# Notebook: a minibinder against a methyltransferase domain

Trp112 is the landmark of this site: a broad aromatic side chain on a target helix, with the acidic Asp115 close by. Around it lie more acids (Asp66, Asp92, Asp161, Glu216), His90 and His155, and a greasy patch formed by Leu3, Pro4 and Phe7. The target is a methyltransferase domain-containing protein, and the binder is a 67-residue helical minibinder.

All structures here are modelled, and each verdict on binding is computed from how a structure prediction model rates the interface; nothing has been measured.

Target sequence: MDLPRQFLIREGDLRILNPFSPAKLADLGRVLKLTPGTTLVDFCSGRGEMLCTWARDYGITGVGVDISTTWVSEATQRATELGVSVEFRHGDAATFVSPDKSDIAACIGATWIGDGIEGTIKIIQRSLKPGGMLLIGEPYWRLDPPDQETVTACHMAAKDDLRDLPGLVAHFGDLGYDVVEMMLSNQDDWDRYEAAHWLNIRRWLDANPTDPLHAEMRAELDTAPVSHVRYQRDYLGWGVFALIER

Starting binder sequence: EYMTREELKEEMKKLAEEAKKNGIDDILFDELLEFFQELNDEKLISKESAKRYIYYAFRFPPWFFAR

A model of the two together, with the target as the first chain:
């Protein structure tokens, strides 16, 4: 097994592993004005939905890199299902450099490869054409958390692990980048994403009554919806930011 | 450049208490150990990347796996 079972149970067959809907992901491609032949490298490409659907809908080409053999296999299968020519490679995104520079280099929800945003940009810009566009997907504090209980419920160790939105946008500017597009998950997008996990857990519980993880997953489902509306829904933000170097 | 299997176990043990605080029980810990051992055995991640990825997986598990 390549990924933890608890994670796979939650994610089920979700094609987008962040709080973007399929429609919002398609809208991002539209507002970026992607044209046929635009090239993209996706660092930590996951299940490949961005590359695959943007290839289908906007004619982009590209390559995705992920350390999960499971994700690379599923992403490759998705490309076949949609009849698109997108390549997915098994490897460490932190050391990957595309020999062919791209119009767009992306890291969506995986800035841990560079130990934060600055380090991640340094990694992925090595595959980017001069004047090309970076796409960074990143969480932020939608509202200032009032206590450590809230911080912990949002899966952070400390308040300073995330910036608020003004701080995040300012950070890109401090690094020398113009923010040229921004698309954010709203609270309904978060609801759709979290509820999909709750449904996946419940279906798994019904299908697997004797699994050693049953009690743990049952306990998670018992508390997750209340925790979501008490903490995460109000305090967590997430968005994709398009950047061009000044 | 690459960790030995023993170095990997030691790195993960350093973070065990933090892992418990973040909801990583013994089952999840063992699955994470197997995950990183496979990557390291296949020479897919450097020692530097392995230390970083272990740190993030144990400190921010939902964020590390969701992409």
């Amino acid at each position: 097994m390549d990924l933890p079972r608890q994670f796979l149970i939650r994610e089920g067959d979700l094609r987008i592993l962040n709080p973007f809907s399929p429609a919002k992901l398609a809208d991002l491609g539209r507002v970026l004005k992607l044209t046929p032949g635009t090239t993209l490298v996706d660092f930590c490409s996951g299940r490949g939905e961005m590359l695959c659907t943007w290839a289908r809908d906007y004619g982009i080409t590209g390559v995705g890199v992920d350390i999960s053999t499971t994700w690379v296999s599923e992403a490759t299968q998705r490309a076949t299902e949609l009849g698109v020519s997108v390549e997915f490679r098994h490897g460490d995104a932190a050391t990957f450099v595309s020999p062919d520079k791209s119009d767009i280099a992306a890291c969506i929800g995986a800035t841990w490869i560079g130990d934060g945003i600055e380090g991640t940009i340094k990694i992925i810009q090595r595959s980017l054409k001069p004047g090309g566009m970076l796409l960074i997907g990143e969480p932020y504090w939608r509202l200032d958390p009032p206590d450590q209980e809230t911080v912990t419920a949002c899966h952070m160790a400390a308040k300073d692990d995330l910036r608020d939105l003004p701080g995040l946008v300012a950070h890109f500017g401090d690094l020398g980048y113009d923010v040229v597009e921004m698309m954010l998950s709203n609270q309904d997008d978060w609801d759709r994403y979290e509820a999909a996990h709750w449904l996946n857990i419940r279906r798994w519980l019904d299908a697997n009554p004797t699994d050693p993880l049953h009690a743990e997953m049952r306990a998670e489902l018992d508390t997750a919806p209340v925790s979501h509306v008490r903490y995460q829904r109000d305090y967590l933000g997430w968005g994709v930011f398009a950047l061009i170097e000044r | 450049e690459y960790m030995t299997r023993e170095e990997l176990k030691e790195e993960m043990k350093k973070l065990a208490e933090e892992a418990k605080k973040n909801g990583i029980d013994d089952i999840l810990f063992d699955e994470l150990l197997e995950f990183f051992q496979e990557l390291n055995d296949e020479k897919l991640i450097s020692k530097e990347s392995a230390k970083r990825y272990i740190y993030y997986a144990f400190r921010f598990p939902p964020w590390f796996f969701a992409r």

Each round mutates the incumbent, the best design so far. A mutant replaces it only if predicted to bind better.

## Round 1: positions 27 and 31

The mutations are isoleucine 27 to lysine and glutamate 31 to isoleucine. Predicted affinity stays about level, so the incumbent remains. Both positions are on binder helix 2. Ile27 packs against the target's Leu213, while Lys27 finds no lasting partner. Glu31 lies along Met1, Pro4 and Arg5, and its side chain hydrogen-bonds to the backbone of Arg5; Ile31 keeps only Pro4. Contacts are lost without a predicted penalty, which suggests that this edge contributes modestly.

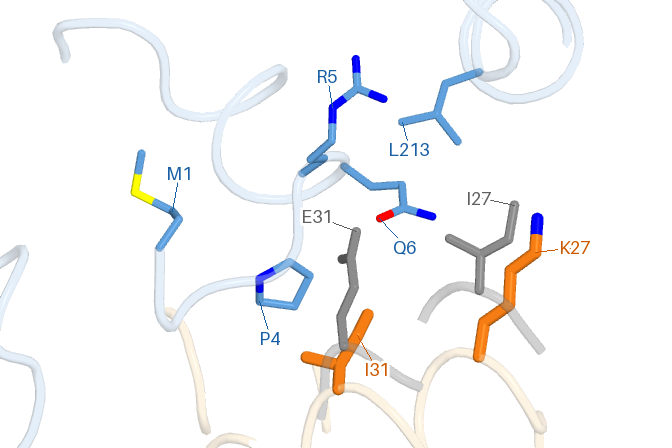
Isoleucine 27 to lysine and glutamate 31 to isoleucine, with old binder side chains gray, new ones orange, and the target's Met1, Pro4, Arg5, Gln6 and Leu213 blue. Only one of the repeated predictions is pictured each time, with dashes for its possible hydrogen bonds; the text follows the consensus of the predictions, so the two can differ.

## Round 2: positions 27, 34, 52 and 53

Isoleucine 27 becomes methionine, glutamate 34 glutamine, arginine 52 glutamate and tyrosine 53 isoleucine. The mutant comes out far behind in the prediction, and the incumbent stays. In the incumbent, Arg52 on helix 3 packs on the target's Asp115 and hydrogen-bonds to the backbone of Ile113. Tyr53 hydrogen-bonds to Asp92 and packs on Asp92, Trp112 and Ile113. The model can't place the mutant reliably, so there are no new contacts to read. A negative charge at 52 probably suits this acidic surface poorly, but the four mutations can't be separated.

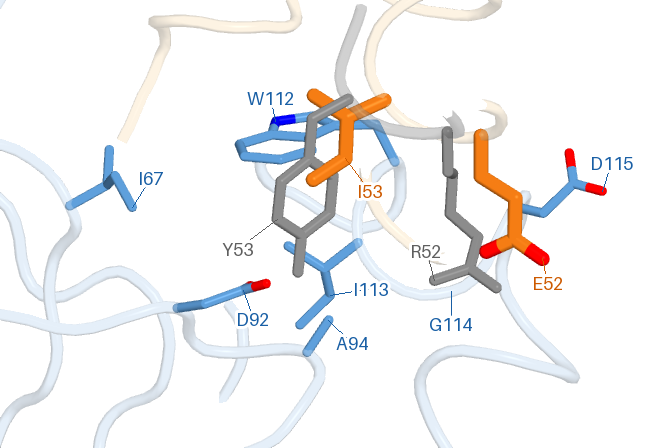
Arginine 52 to glutamate and tyrosine 53 to isoleucine, near the target's Asp92, Trp112, Ile113 and Asp115.

## Round 3: positions 52 and 56

Here arginine 52 changes to valine and tyrosine 56 to isoleucine. In silico, the pair underperforms the incumbent by a large margin and is dropped. Tyr56, one helical turn after Arg52, packs on the target's Trp112 and Asp115 and hydrogen-bonds to Asp115. Again the mutant has no trustworthy placement. Both replacements are greasy and can't offer Asp115 a charge or a hydrogen bond, a plausible reason for the drop, though the round doesn't say which matters more.

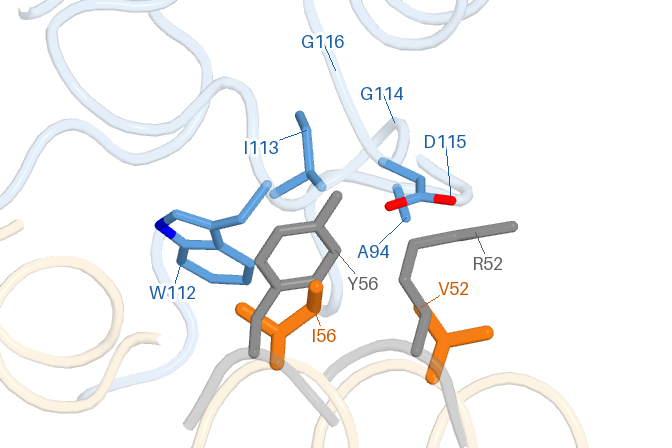
Arginine 52 to valine and tyrosine 56 to isoleucine, near the target's Trp112, Ile113 and Asp115.

## Round 4: positions 28 and 67

Leucine 28 goes to isoleucine and arginine 67 to tyrosine. Predicted binding is weaker, and the incumbent holds. Ile28 keeps Leu28's packing on the target's Pro4 and Gln6 and adds Phe7. The bigger shift is at the binder's C-terminus: Arg67 forms a salt bridge with Asp66, packs on Cys44 and pairs backbone to backbone with Leu17, whereas Tyr67 only packs on Gly109. Losing the positive charge that answers Asp66 is the likelier cost, though the mutations were made together.

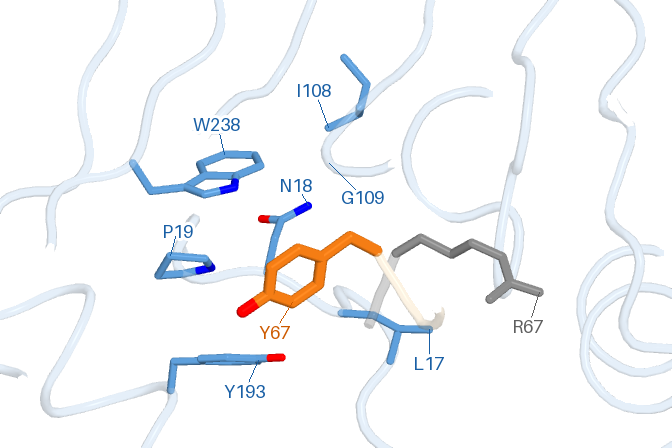
Arginine 67 to tyrosine, near the target's Leu17, Asn18, Gly109 and Tyr193.

## Round 5: positions 27 and 62

This time isoleucine 27 becomes histidine and proline 62 becomes glutamine. The prediction puts mutant and incumbent about level, so nothing is carried forward. His27 gives up Leu213 and hydrogen-bonds to the target's Glu216 instead; Gln62, on helix 4, still packs on His155 as Pro62 did. Elsewhere, Glu31 loses its hydrogen bond to Arg5. One polar contact gained for others lost may explain the even result.

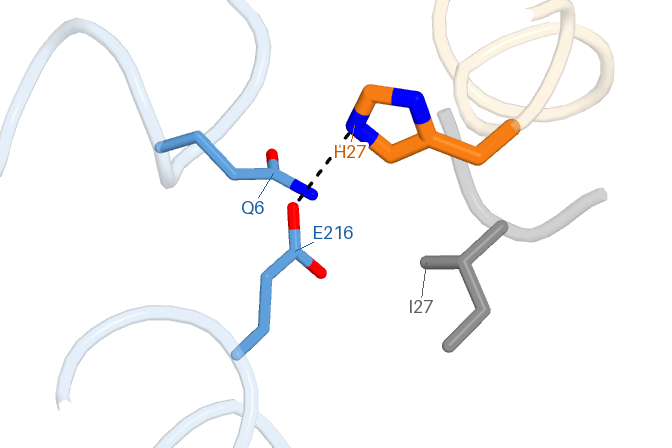
Isoleucine 27 to histidine, with the old binder laid onto the new pose, near the target's Gln6 and Glu216.

## Round 6: positions 27, 38, 59 and 65

Four mutations go in: isoleucine 27 to methionine, glutamate 38 to lysine, arginine 59 to tyrosine and phenylalanine 65 to methionine. Predicted affinity neither rises nor falls appreciably, and the incumbent stays. Met27 now packs on the target's Glu216, and Lys38 on Met1. Arg59 had a salt bridge with Asp161 and packed on Ala157; Tyr59 holds neither. Met65 keeps Leu3 and Phe7, trading Pro4 for Trp71. Methionine is also greasy, which may be why position 65 stays engaged.

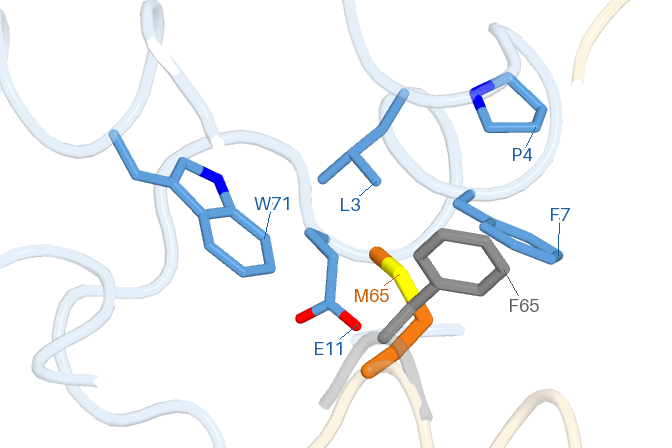
Phenylalanine 65 to methionine, near the target's Leu3, Pro4, Phe7 and Trp71.

## Round 7: positions 35 and 46

Phenylalanine 35 is cut back to alanine, and serine 46 becomes lysine. The mutant roughly ties with the incumbent in silico and isn't adopted. Phe35 packs on the target's Asp2 and Ile67; the small Ala35 reaches only Met1. Position 46 lies near Asp92 with little contact before or after. Phe36 and Leu39 of the binder now also pack on Met1, which may offset some of the lost aromatic bulk.

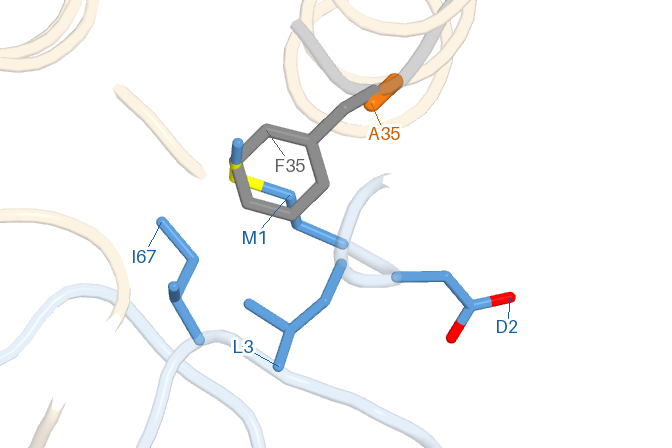
Phenylalanine 35 to alanine, near the target's Met1, Asp2, Leu3 and Ile67.

## Round 8: positions 31, 39, 49 and 65

Glutamate 31 changes to aspartate, leucine 39 to asparagine, serine 49 to methionine and phenylalanine 65 to leucine. Predicted binding is far weaker, and the incumbent remains. Before the change, Leu39 packs on the target's Ile67, Ser49 hydrogen-bonds to Asp92, and Phe65 covers Leu3, Pro4 and Phe7. No dependable mutant pose emerges to compare. Two swaps look chemically awkward, a polar side chain facing Ile67 and a greasy one facing Asp92, but blame can't be divided.

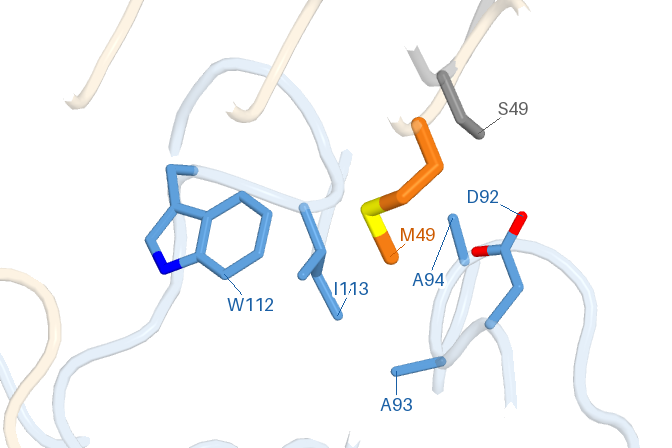
Serine 49 to methionine, near the target's Asp92, Ala94, Trp112 and Ile113.

## Round 9: positions 25 and 49

Aspartate 25 becomes threonine and serine 49 becomes asparagine. The mutant comes out ahead in the prediction and is the new incumbent. Asp25 had sat near the target's Glu216, acid beside acid; Thr25 packs on Glu216 and hydrogen-bonds to it. Asn49 keeps the hydrogen bond to Asp92 that Ser49 made. Relief of the like-charge clash is a natural explanation, although the two mutations weren't tested apart.

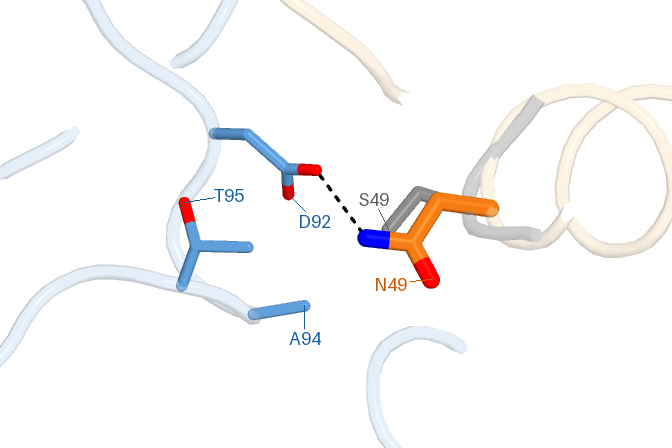
Serine 49 to asparagine, near the target's Asp92, Ala94 and Thr95.

## Round 10: positions 44 and 62

On the new incumbent, leucine 44 changes to isoleucine and proline 62 to phenylalanine. Predicted affinity rises again, and this version is carried forward. Ile44, in a binder loop, keeps the target's His90 and adds Gly91. Phe62 still packs on His155, as proline did. Arg67 also gains packing on Gly46 and Trp112. Phe62's larger aromatic surface may help beside His155, but the round doesn't isolate it from Ile44.

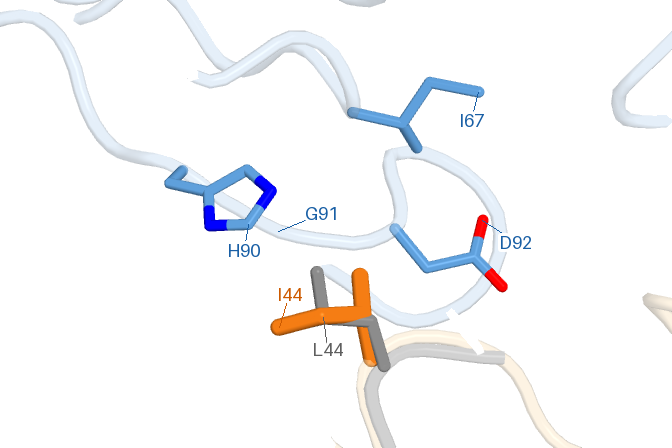
Leucine 44 to isoleucine, near the target's Ile67, His90, Gly91 and Asp92.

## Round 11: positions 31 and 56

Both mutations introduce lysine: glutamate 31 to lysine and tyrosine 56 to lysine. The result falls behind the incumbent in silico and is set aside. Lys31 keeps Pro4 but loses Arg5, both the packing and the hydrogen bond to its backbone. Lys56 still packs on Trp112 but no longer touches Asp115, which Arg52 now meets with a salt bridge. A positive charge at 31, near the target's positive Arg5, may be part of the cost.

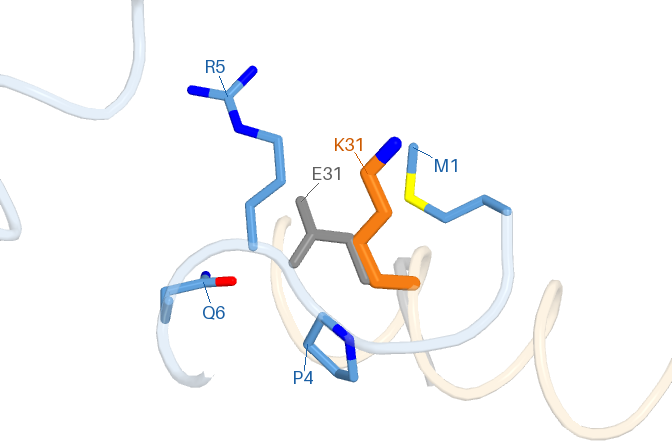
Glutamate 31 to lysine, near the target's Met1, Pro4, Arg5 and Gln6.

## Round 12: positions 8, 27, 38 and 63

Leucine 8 becomes valine, isoleucine 27 serine, glutamate 38 asparagine and tryptophan 63 leucine. The mutant outperforms the incumbent in silico and takes its place. Positions 8 and 38 have little or no contact with the target either way. Ser27 swaps Leu213 for hydrogen bonds to Gln6 and Glu216. Trp63 had packed on Pro139, His155, Met156, Trp190 and Leu236; Leu63 keeps only Pro139 and Met156. Elsewhere, Glu42 gains a hydrogen bond to His90. The small polar Ser27 seems well matched to Glu216, but the gain belongs to the set.

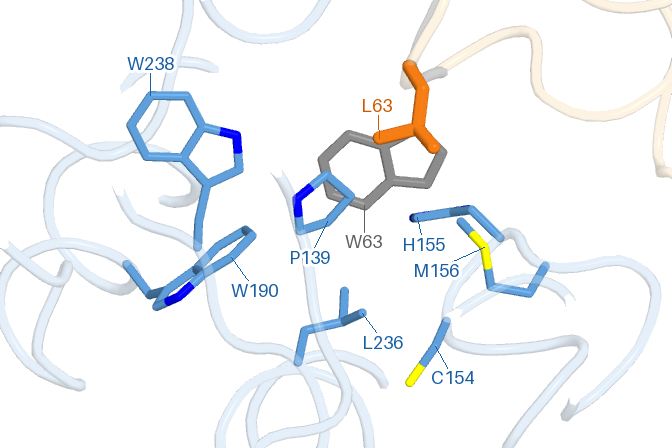
Tryptophan 63 to leucine, near the target's Pro139, His155, Met156, Trp190 and Leu236.

## Round 13: positions 53, 56, 60 and 65

The mutations are tyrosine 53 to phenylalanine, tyrosine 56 to tryptophan, phenylalanine 60 to leucine and phenylalanine 65 to leucine. Predicted binding is weaker, so the incumbent stays. Phe53 packs more widely, on Asp92, Ala94, Trp112 and Ile113, but loses the hydrogen bond to Asp92. Trp56 and Leu60 retain their predecessors' contacts, while Leu65 gives up Leu3 and Pro4, keeps Phe7 and adds Trp71. The hydroxyl missing at 53 is one plausible cost; the smaller side chain at 65 is another.

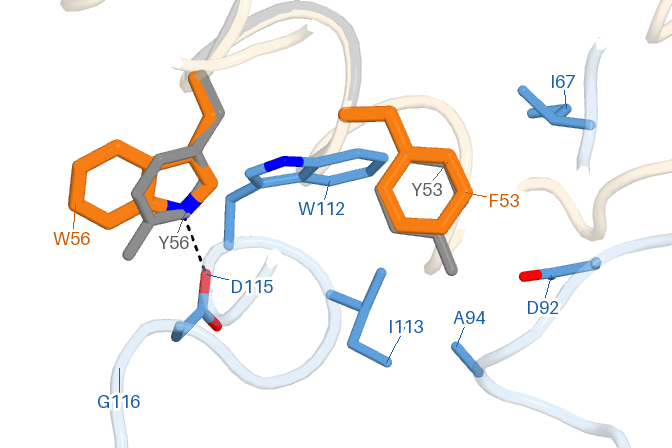
Tyrosine 53 to phenylalanine and tyrosine 56 to tryptophan, near the target's Asp92, Trp112, Ile113 and Asp115.

## Round 14: positions 27, 31, 52 and 67

Serine 27 becomes lysine, glutamate 31 glutamine, arginine 52 tyrosine and arginine 67 aspartate. This combination lands far behind the incumbent in the prediction and goes no further. Lys27 and Gln31 each still hydrogen-bond to the target, and Tyr52 hydrogen-bonds to Asp115 and packs on Trp112. Asp67, however, loses the whole Arg67 network around Leu17, Asn18, Cys44, Asp66 and Trp112, keeping only packing on Gly109. An acid where Asp66 had a positive partner is the clearest mismatch.

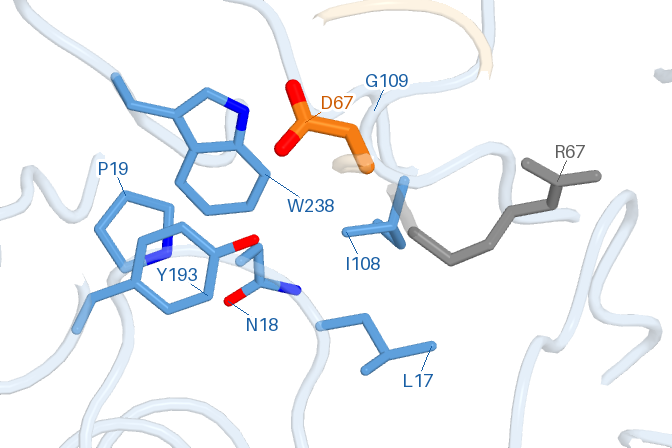
Arginine 67 to aspartate, near the target's Leu17, Asn18, Gly109 and Tyr193.

## Round 15: positions 44, 56, 65 and 66

Isoleucine 44 changes to tyrosine, tyrosine 56 to methionine, phenylalanine 65 to aspartate and alanine 66 to leucine. Predicted affinity falls, and the incumbent is kept. Tyr44 hydrogen-bonds to His90 but leaves Gly91. Met56 holds Trp112 and loses Asp115. Asp65 touches only Phe7 and sits near Glu11, while Leu66 packs on Asn18. A negative charge in a greasy patch, close to another acid, is a likely contributor among four.

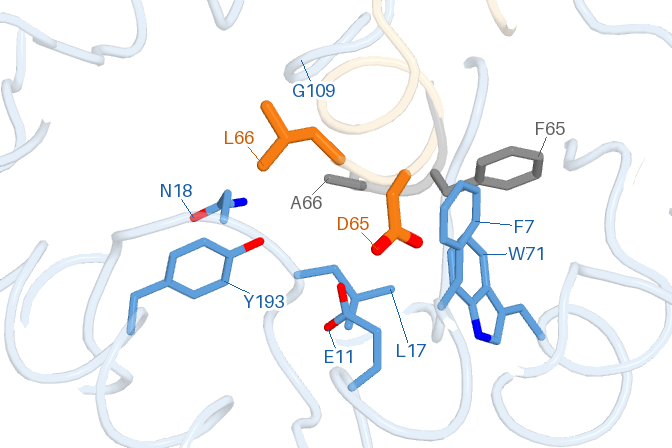
Phenylalanine 65 to aspartate and alanine 66 to leucine, near the target's Phe7, Glu11, Asn18 and Trp71.

## Round 16: positions 42 and 56

Glutamate 42 and tyrosine 56 both become lysine. The mutant is predicted to bind about as well as the incumbent, which therefore stays. Lys42 loses the hydrogen bond and packing on His90. Lys56 still packs on Trp112 and Asp115 but loses its hydrogen bond to Asp115, where Arg52 now forms a salt bridge. The contacts don't fully account for the tie, since Arg52 made the same salt bridge in round 11, where the mutant fell behind.

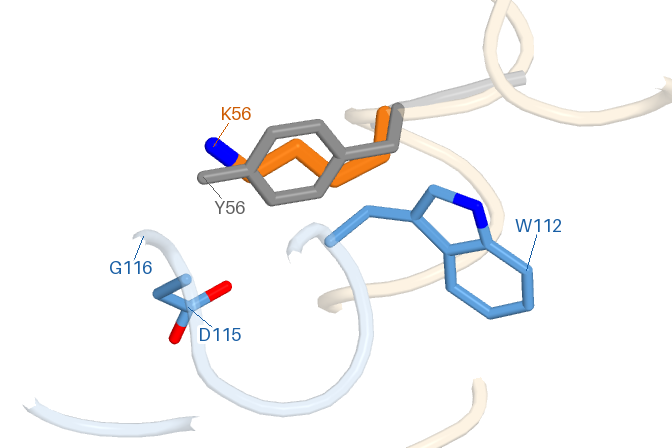
Tyrosine 56 to lysine, near the target's Trp112, Asp115 and Gly116.

## The overall best

The incumbent from round 12 is the overall best, predicted to bind far more strongly than the starting design. It carries eight mutations: valine 8, threonine 25, serine 27, asparagine 38, isoleucine 44, asparagine 49, phenylalanine 62 and leucine 63.

Final binder sequence: EYMTREEVKEEMKKLAEEAKKNGITDSLFDELLEFFQNLNDEKIISKENAKRYIYYAFRFPFLFFAR

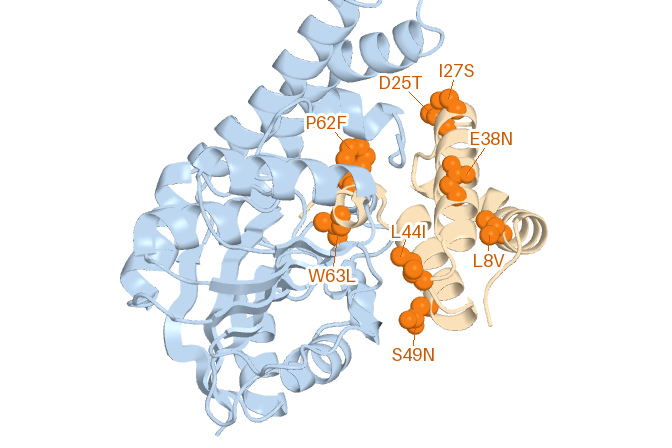
The whole final complex, with the target pale blue, the binder pale orange, and the side chains that differ from the start shown as orange spheres.

## What this target wants from a binder

The predictions favor positive charge facing the target's acids at two places. Arg52, near Asp115, was replaced by glutamate, valine and tyrosine, always with large predicted losses; Arg67, partner of Asp66, was replaced by tyrosine and aspartate, again with losses. Other mutations came along each time, so the pattern is suggestive rather than proven. Arg59's salt bridge with Asp161 looks less critical, since tyrosine there came out level.

Facing Asp92, they favor side chains that can hydrogen-bond: tyrosine at 53, and asparagine or serine at 49. Near Glu216, threonine at 25 and serine at 27 suit the winning design, though position 27 tolerates several side chains. An acid at 25 is best avoided.

Against Leu3, Pro4 and Phe7, position 65 seems to want a sizeable greasy side chain. Phenylalanine is the safest choice and methionine held level, while leucine and aspartate appeared only in weaker combinations. Isoleucine at 44 and phenylalanine at 62 arrived together in a predicted gain. Position 56 is more forgiving than its contacts suggest, as lysine there tied once and fell behind once. Tryptophan at 63 is evidently not required: more contact doesn't always mean stronger predicted binding.